The target is a bacterial DUF1902 domain-containing protein: MAYTVQATWDEEAKVWVAESEDVPGLATEAESPEALLNKLRVLVPELLELNGCLPSNEKSVEVVIRYQREERATVPLAA

The starting binder is a nanobody (VHH): EVKLVESGGGLVQPGGSLRLSCAASGFTGRILLYAWYRQTPGKQRDLVADINSNGETYYGDSVKGRFTISRDNTKNTVYLQMNSLKPEDTAVYYCTAEYVQGRGSYRVAESWGQGTQVTVSS

Co-folded model of the target and the binder:
Amino acid sequence: MAYTVQATWDEEAKVWVAESEDVPGLATEAESPEALLNKLRVLVPELLELNGCLPSNEKSVEVVIRYQREERATVPLAA
Amino acid sequence: EVKLVESGGGLVQPGGSLRLSCAASGFTGRILLYAWYRQTPGKQRDLVADINSNGETYYGDSVKGRFTISRDNTKNTVYLQMNSLKPEDTAVYYCTAEYVQGRGSYRVAESWGQGTQVTVSS
């Protein structure tokens, strides 16, 4: 079973904001994908346990992080 | 009221050492993760190190091997031992905690300390 985490870039705060419908109570942020994954390794299992959502007889869970970032740019045209 | 208070910052020569402390109080739920971040003016803050409730640690690449994070659960205090300091380590260091809120439907909240200045200069 895979737990999906949506990570949206907040341009003003310069962080990835993470939330998930599969991990109840998850709301966190981090400056990079590496930092976010480090946090999720701690927060995901703790929240699943606290909210009674741990899968039975499993030693690990798979987390899928989907990153979304929109950038807008103006590019010059050749005259 | 959740409160994190850093101490131990100061001025030190390159190659020197400092030990930062962060005392946590006012938490009503379990603290899941303590972390140290640092920030220089005009730059994005960097994760320096963190430690979870089981004592498992993570370090940023630029400090690995030089810094050690530890915690004392009886005092609700987290420490950062900084050795072999370099001028690039100059920053304001912040203690953070991610902790449980709610009942019946739990969620995570985050608190930040006021910061302590570390300056490494010859």

The site centers on a helical stretch of the target, where nonpolar V42, L43, L47 and L50 lie among charged K39, R41 and E46. Beside it are target G25 and E31 in loops and T28 in a strand. The nanobody engages this surface with all three CDRs and part of its framework. Numbering is sequential along each chain and follows no antibody scheme. All structures, and all verdicts on whether a change strengthens, weakens or maintains binding, come from computation rather than measurement. Each trial modifies the parent, the best design so far.

Trial 1 combines D50→N and N52→L in CDR2 with V108→W in CDR3. D50 has no steady partner, N52 rests on target V42, and V108 lies against target L43 and L47 while hydrogen-bonding to G25, backbone to backbone. The set is predicted to impair binding and is dropped. No reliable bound structure emerges; tryptophan may be too large for the valine's place, but its effect is not isolated.

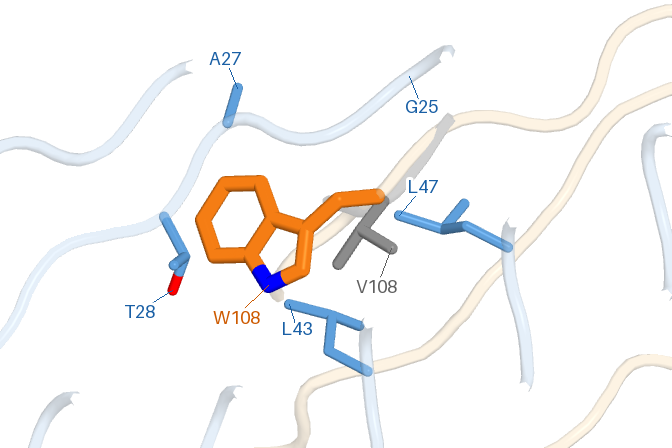
V108→W is shown with the old side chain in gray, the new in orange, and target G25, A27, T28, L43 and L47 in blue. Dashes in these pictures mark polar contacts in a single prediction; a bond that most other predictions lack is treated as absent in the text.

Trial 2 makes Y58→T, S105→T and V108→Y. In CDR2, Y58 hydrogen-bonds to target E34 and leans on N38. In CDR3, S105 grazes target N51 and V108 covers the two leucines. The result is a predicted loss, with no dependable pose. Removing one ring or crowding in the other could each be responsible.

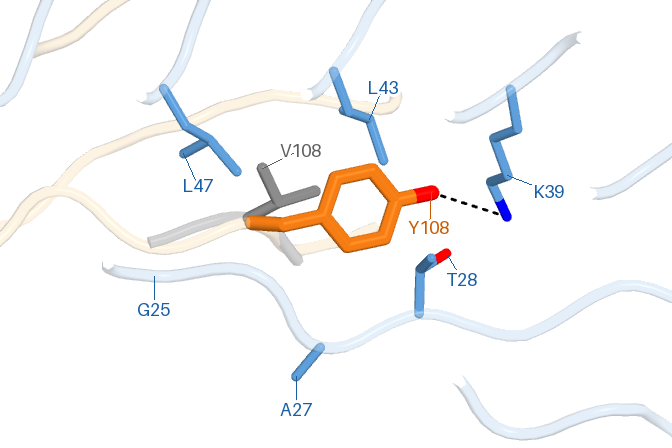
V108→Y is shown near target G25, K39, L43 and L47.

Trial 3 brings together D50→Y, Y58→R and R107→Y. D50 lacks a stable contact, Y58 meets target E34 and N38, and CDR3's R107 lies against target G25. Together they are predicted to be harmful. The binder's placement is uncertain, so contacts cannot assign a cause.

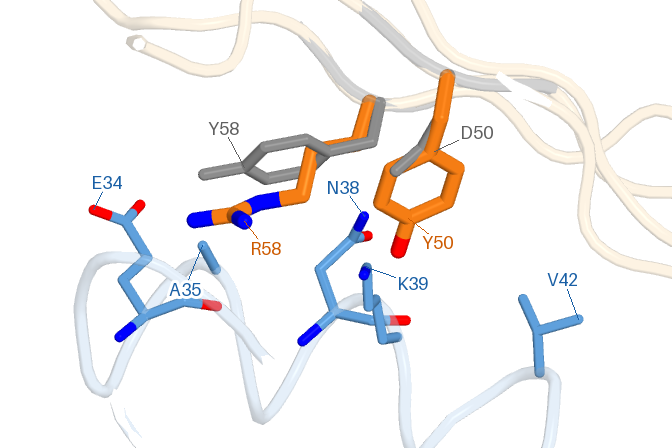
Y58→R and D50→Y are laid onto the parent's pose beside target E34, A35, N38, K39 and V42.

Trial 4 tests S105→H, where serine only brushes target N51. The change is predicted to be harmless, and the parent stays. Histidine makes the same glancing contact, suggesting a peripheral position.

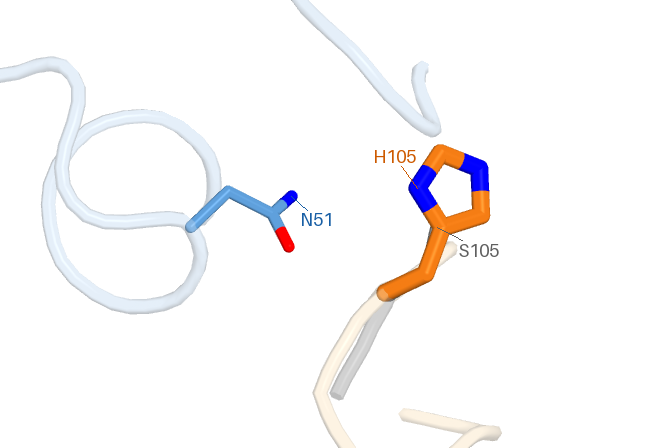
S105→H is shown with target N51.

Trial 5 is Y106→Q. This CDR3 tyrosine lies against target L50 and N51, and its backbone hydrogen-bonds to N51. A large predicted loss follows, leaving no trustworthy pose. Glutamine could still offer the backbone bond, so the missing aromatic surface is the likelier cause.

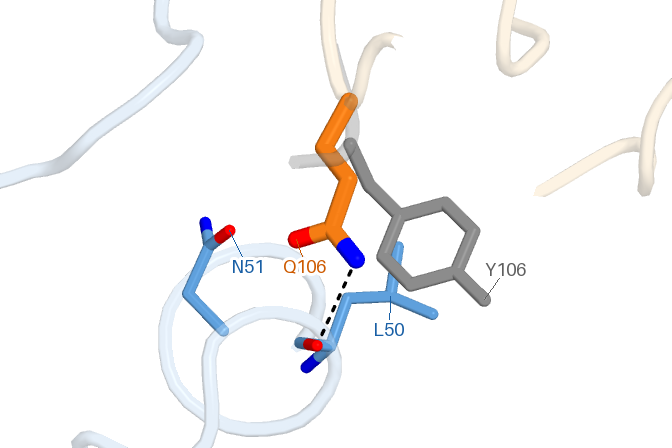
Y106→Q is shown with target L50 and N51.

Trial 6 combines L32→Y, E98→I and Y106→V. In CDR1, L32 touches target L43 and E46. In CDR3, E98 hydrogen-bonds to target T28 and forms a salt bridge with K39, while Y106 covers target L50 and N51. The combination is predicted to impair binding severely, and its geometry is unresolved. Losing the ring at 106 may suffice, given trial 5.

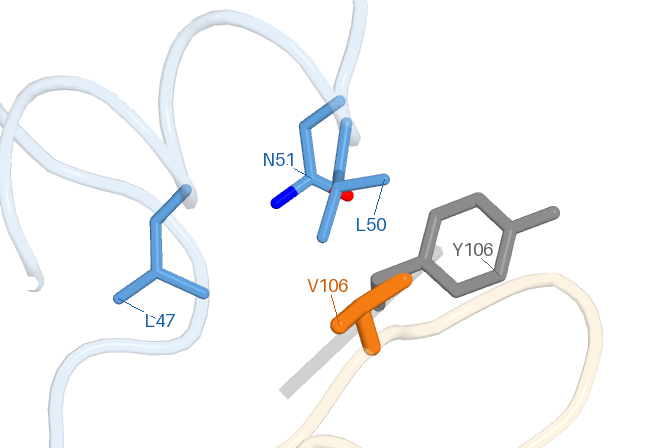
Y106→V is shown beside target L47, L50 and N51.

Trial 7 makes L32→Y, S53→R and R107→T. L32 sits against target L43 and E46, CDR2's S53 just reaches target E46, and R107 contacts target G25. This set is predicted to be harmful. Without a credible model of the complex, the cause remains open.

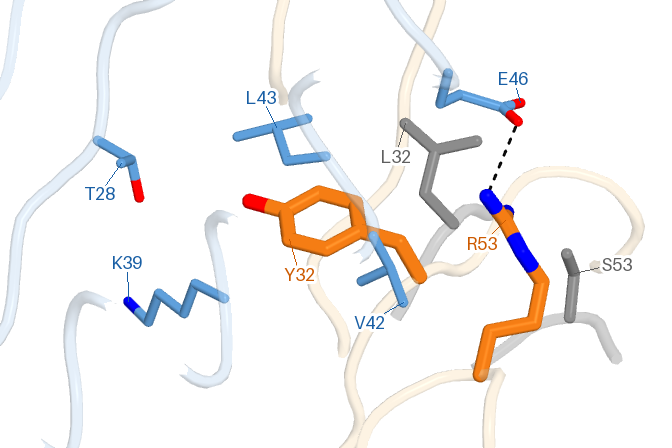
L32→Y and S53→R are shown with target T28, K39, V42, L43 and E46.

Trial 8 takes L32→Y alone, replacing the leucine next to target L43 and E46. It is predicted to impair binding, and no firm pose results. A rigid ring may fit poorly against the helix, which could also contribute to the outcomes of trials 6 and 7.

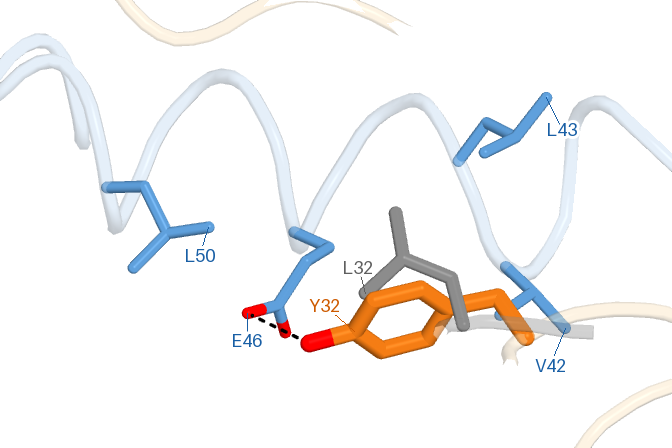
L32→Y is shown near target V42, L43, E46 and L50.

Trial 9 tries S105→R at the serine that skims target N51. Predicted binding is essentially unchanged, and serine is retained. Arginine reaches target P24 and N51 only lightly, apparently too little to matter.

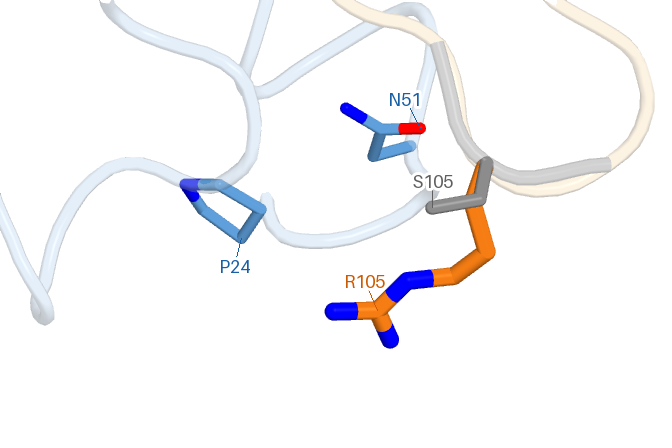
S105→R is shown with target P24 and N51.

Trial 10 makes E98→Q, neutralizing the glutamate that bonds to target T28 and K39. The outcome is a predicted loss, with the pose in doubt. Glutamine probably gives up the salt bridge while offering nothing in exchange.

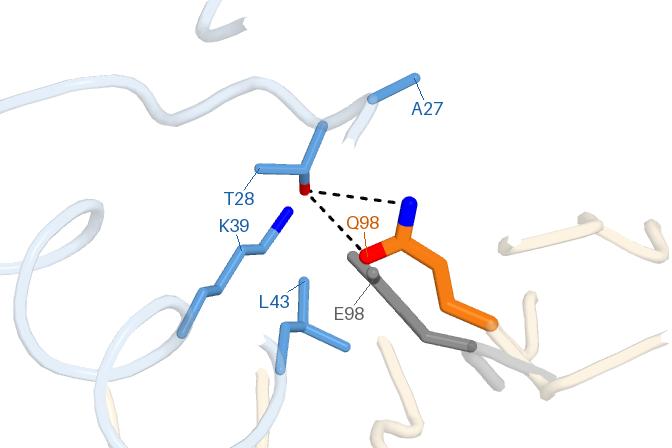
E98→Q is shown beside target A27, T28, K39 and L43.

Trial 11 reverses a charge with D50→K, where aspartate has no lasting target contact. This is predicted to be harmful. No new contacts can be trusted, though repulsion from nearby target K39 is plausible.

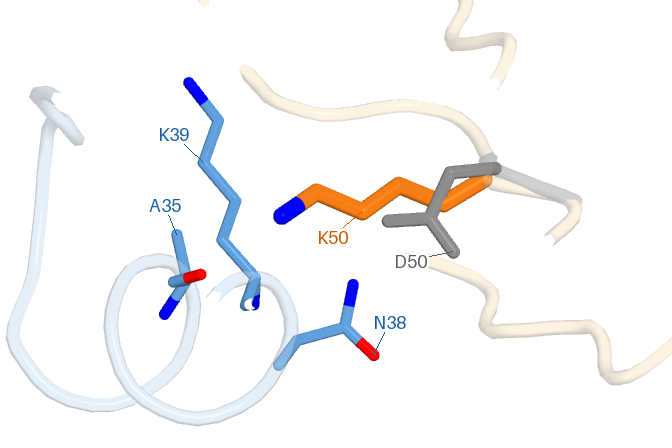
D50→K is laid onto the parent's pose near target A35, N38 and K39.

Trial 12 combines Y58→H, E98→W and V108→L. On the target, Y58 contacts E34 and N38, E98 bonds to T28 and K39, and V108 meets G25, L43 and L47. The predicted loss is large, and the complex has no settled arrangement. Two enlarged CDR3 side chains may crowd the surface, although no change is isolated.

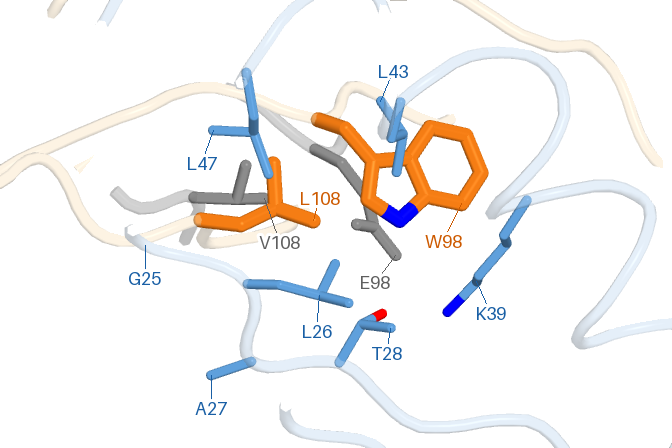
V108→L and E98→W are shown with target G25, T28, K39, L43 and L47.

Trial 13 applies E98→I by itself to the starting design, removing the bonds to target T28 and K39. It is predicted to improve binding, and the variant becomes the parent. Isoleucine nestles against target K39 and L43. Nonpolar contact seems to repay the lost bonds, as polar glutamine does not. In trial 6, the accompanying changes presumably mask this benefit.

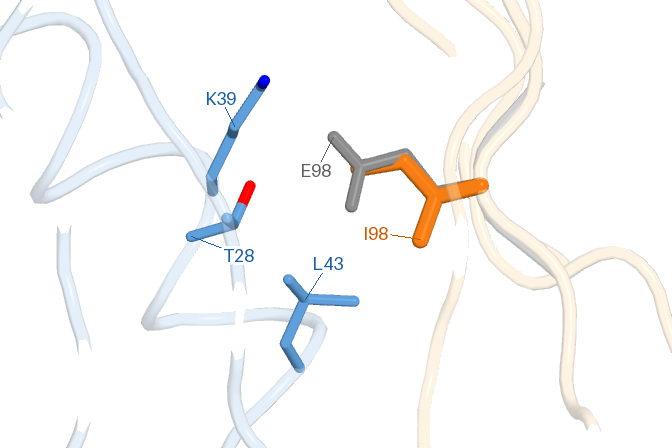
E98→I is shown with target T28, K39 and L43.

Trial 14 makes I98→M, exchanging the isoleucine on target K39 and L43 for a longer, unbranched chain. This is predicted to be very harmful, so isoleucine stays. No reliable pose is found. Being nonpolar is apparently insufficient here, and compact shape may matter too.

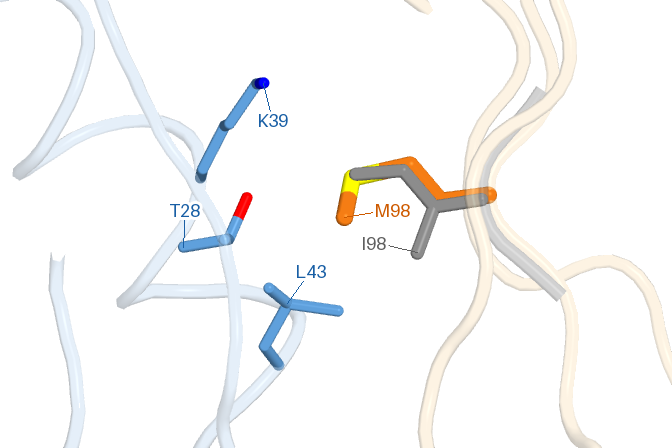
I98→M is shown with target T28, K39 and L43.

Trial 15 joins L32→M and S53→I with the reversion I98→E. On the target, L32 contacts L43 and E46, S53 grazes E46, and I98 rests on K39 and L43. The predicted gain is large, and all three changes carry forward. M32 adds target V42 to the leucine's contacts, I53 also meets V42, and E98 regains its bonds to target T28 and K39.

The pose shifts as well. Binder L33 now reaches target K39, framework L47 meets target E31, and framework Q44 bonds to the backbone of target E12. Target E31 loses its packing with binder Q44 and its salt bridge with binder R45, and binder Y58 leaves target N38. Better burial of target V42 is a plausible reason for the gain, but no single change can be credited.

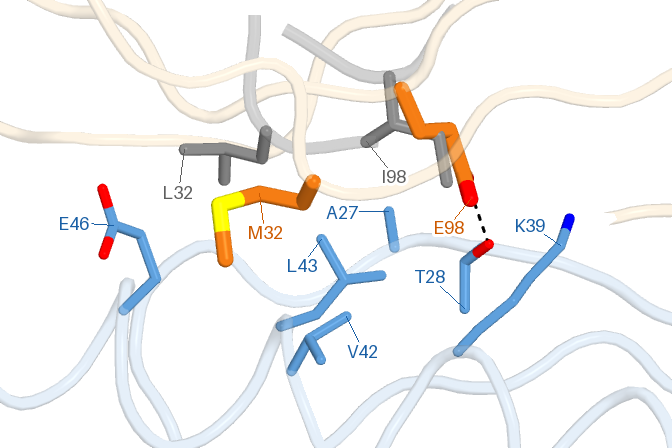
L32→M and I98→E are shown among target A27, T28, K39, V42, L43 and E46.

Trial 16 tests D50→Y in this parent, where aspartate now hydrogen-bonds to target N38. The change is predicted to be neutral and is not kept. Tyrosine bonds to target E31 and lies against A35 and K39, while binder Y58 gains a hydrogen bond to target S32. The new contacts may merely offset the one surrendered.

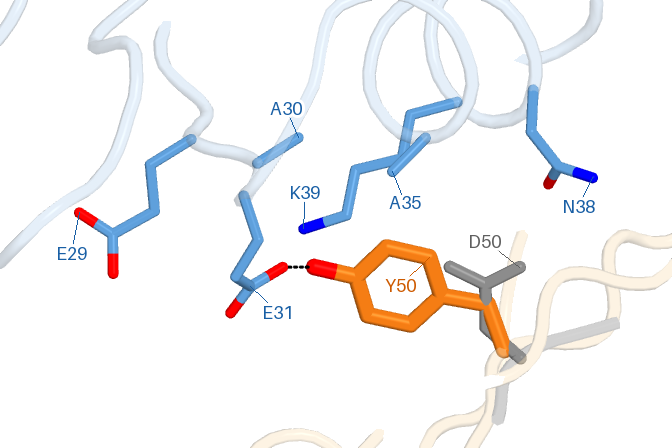
D50→Y is shown near target E31, A35, N38 and K39.

Trial 17 makes L33→I in CDR1, where leucine touches target K39. The change is predicted to be helpful and is adopted. Isoleucine spans target K39, V42 and L43. Target N38 trades hydrogen bonds with binder D50, N52 and the E56 backbone for one with the T57 backbone, and binder Y58 settles against target S32. Branching closer to the backbone may suit this face of the helix, though the CDR2 rearrangement could also contribute.

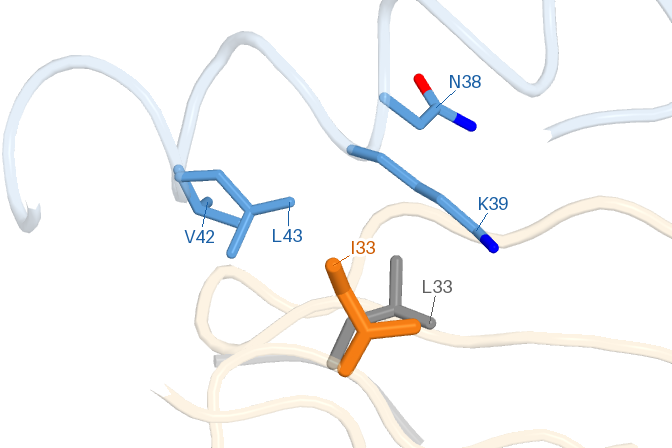
L33→I is shown with target N38, K39, V42 and L43.

The best design comes from trial 17. It differs from the start by L32→M, L33→I and S53→I, with a confidently modelled interface and a large predicted gain in binding.

Its sequence is: EVKLVESGGGLVQPGGSLRLSCAASGFTGRIMIYAWYRQTPGKQRDLVADININGETYYGDSVKGRFTISRDNTKNTVYLQMNSLKPEDTAVYYCTAEYVQGRGSYRVAESWGQGTQVTVSS

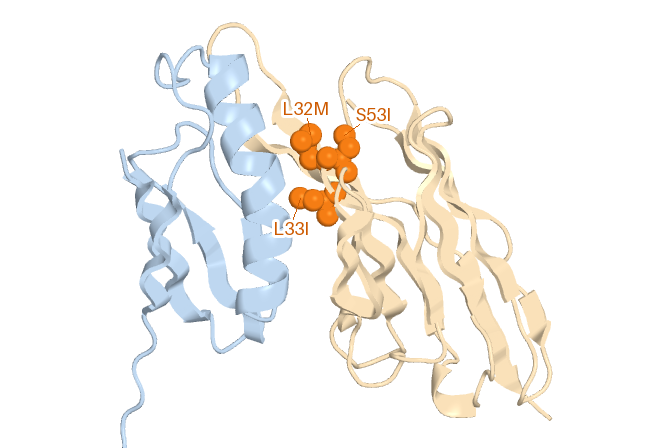
The whole final complex is shown with the target in pale blue, the binder in pale orange and the side chains that differ from the start as orange spheres.

For this target, the predictions favor aliphatic side chains around its V42 and L43: methionine at binder position 32 and isoleucine at 33 and 53, with only the benefit at 33 isolated. They also favor keeping binder Y106 against target L50 and N51. Valine at 108 fits over target L43 and L47, and tyrosine at 58 supplies packing and hydrogen bonds near target E31 and S32, although both are varied only in combinations. Facing target K39, binder position 98 accepts either a salt-bridging glutamate or a compact isoleucine. Salt bridges from binder R30 to target E46 and from binder E56 to target R41 flank the modelled interface, but their importance is untested.

On the binder, the predictions disfavor tyrosine at 32, lysine at 50, glutamine or methionine at 98, loss of the ring at 106 and, less certainly, extra bulk at 108. Position 105 tolerates histidine or arginine without benefit. Along the target helix, side-chain shape appears to count as well as nonpolar character.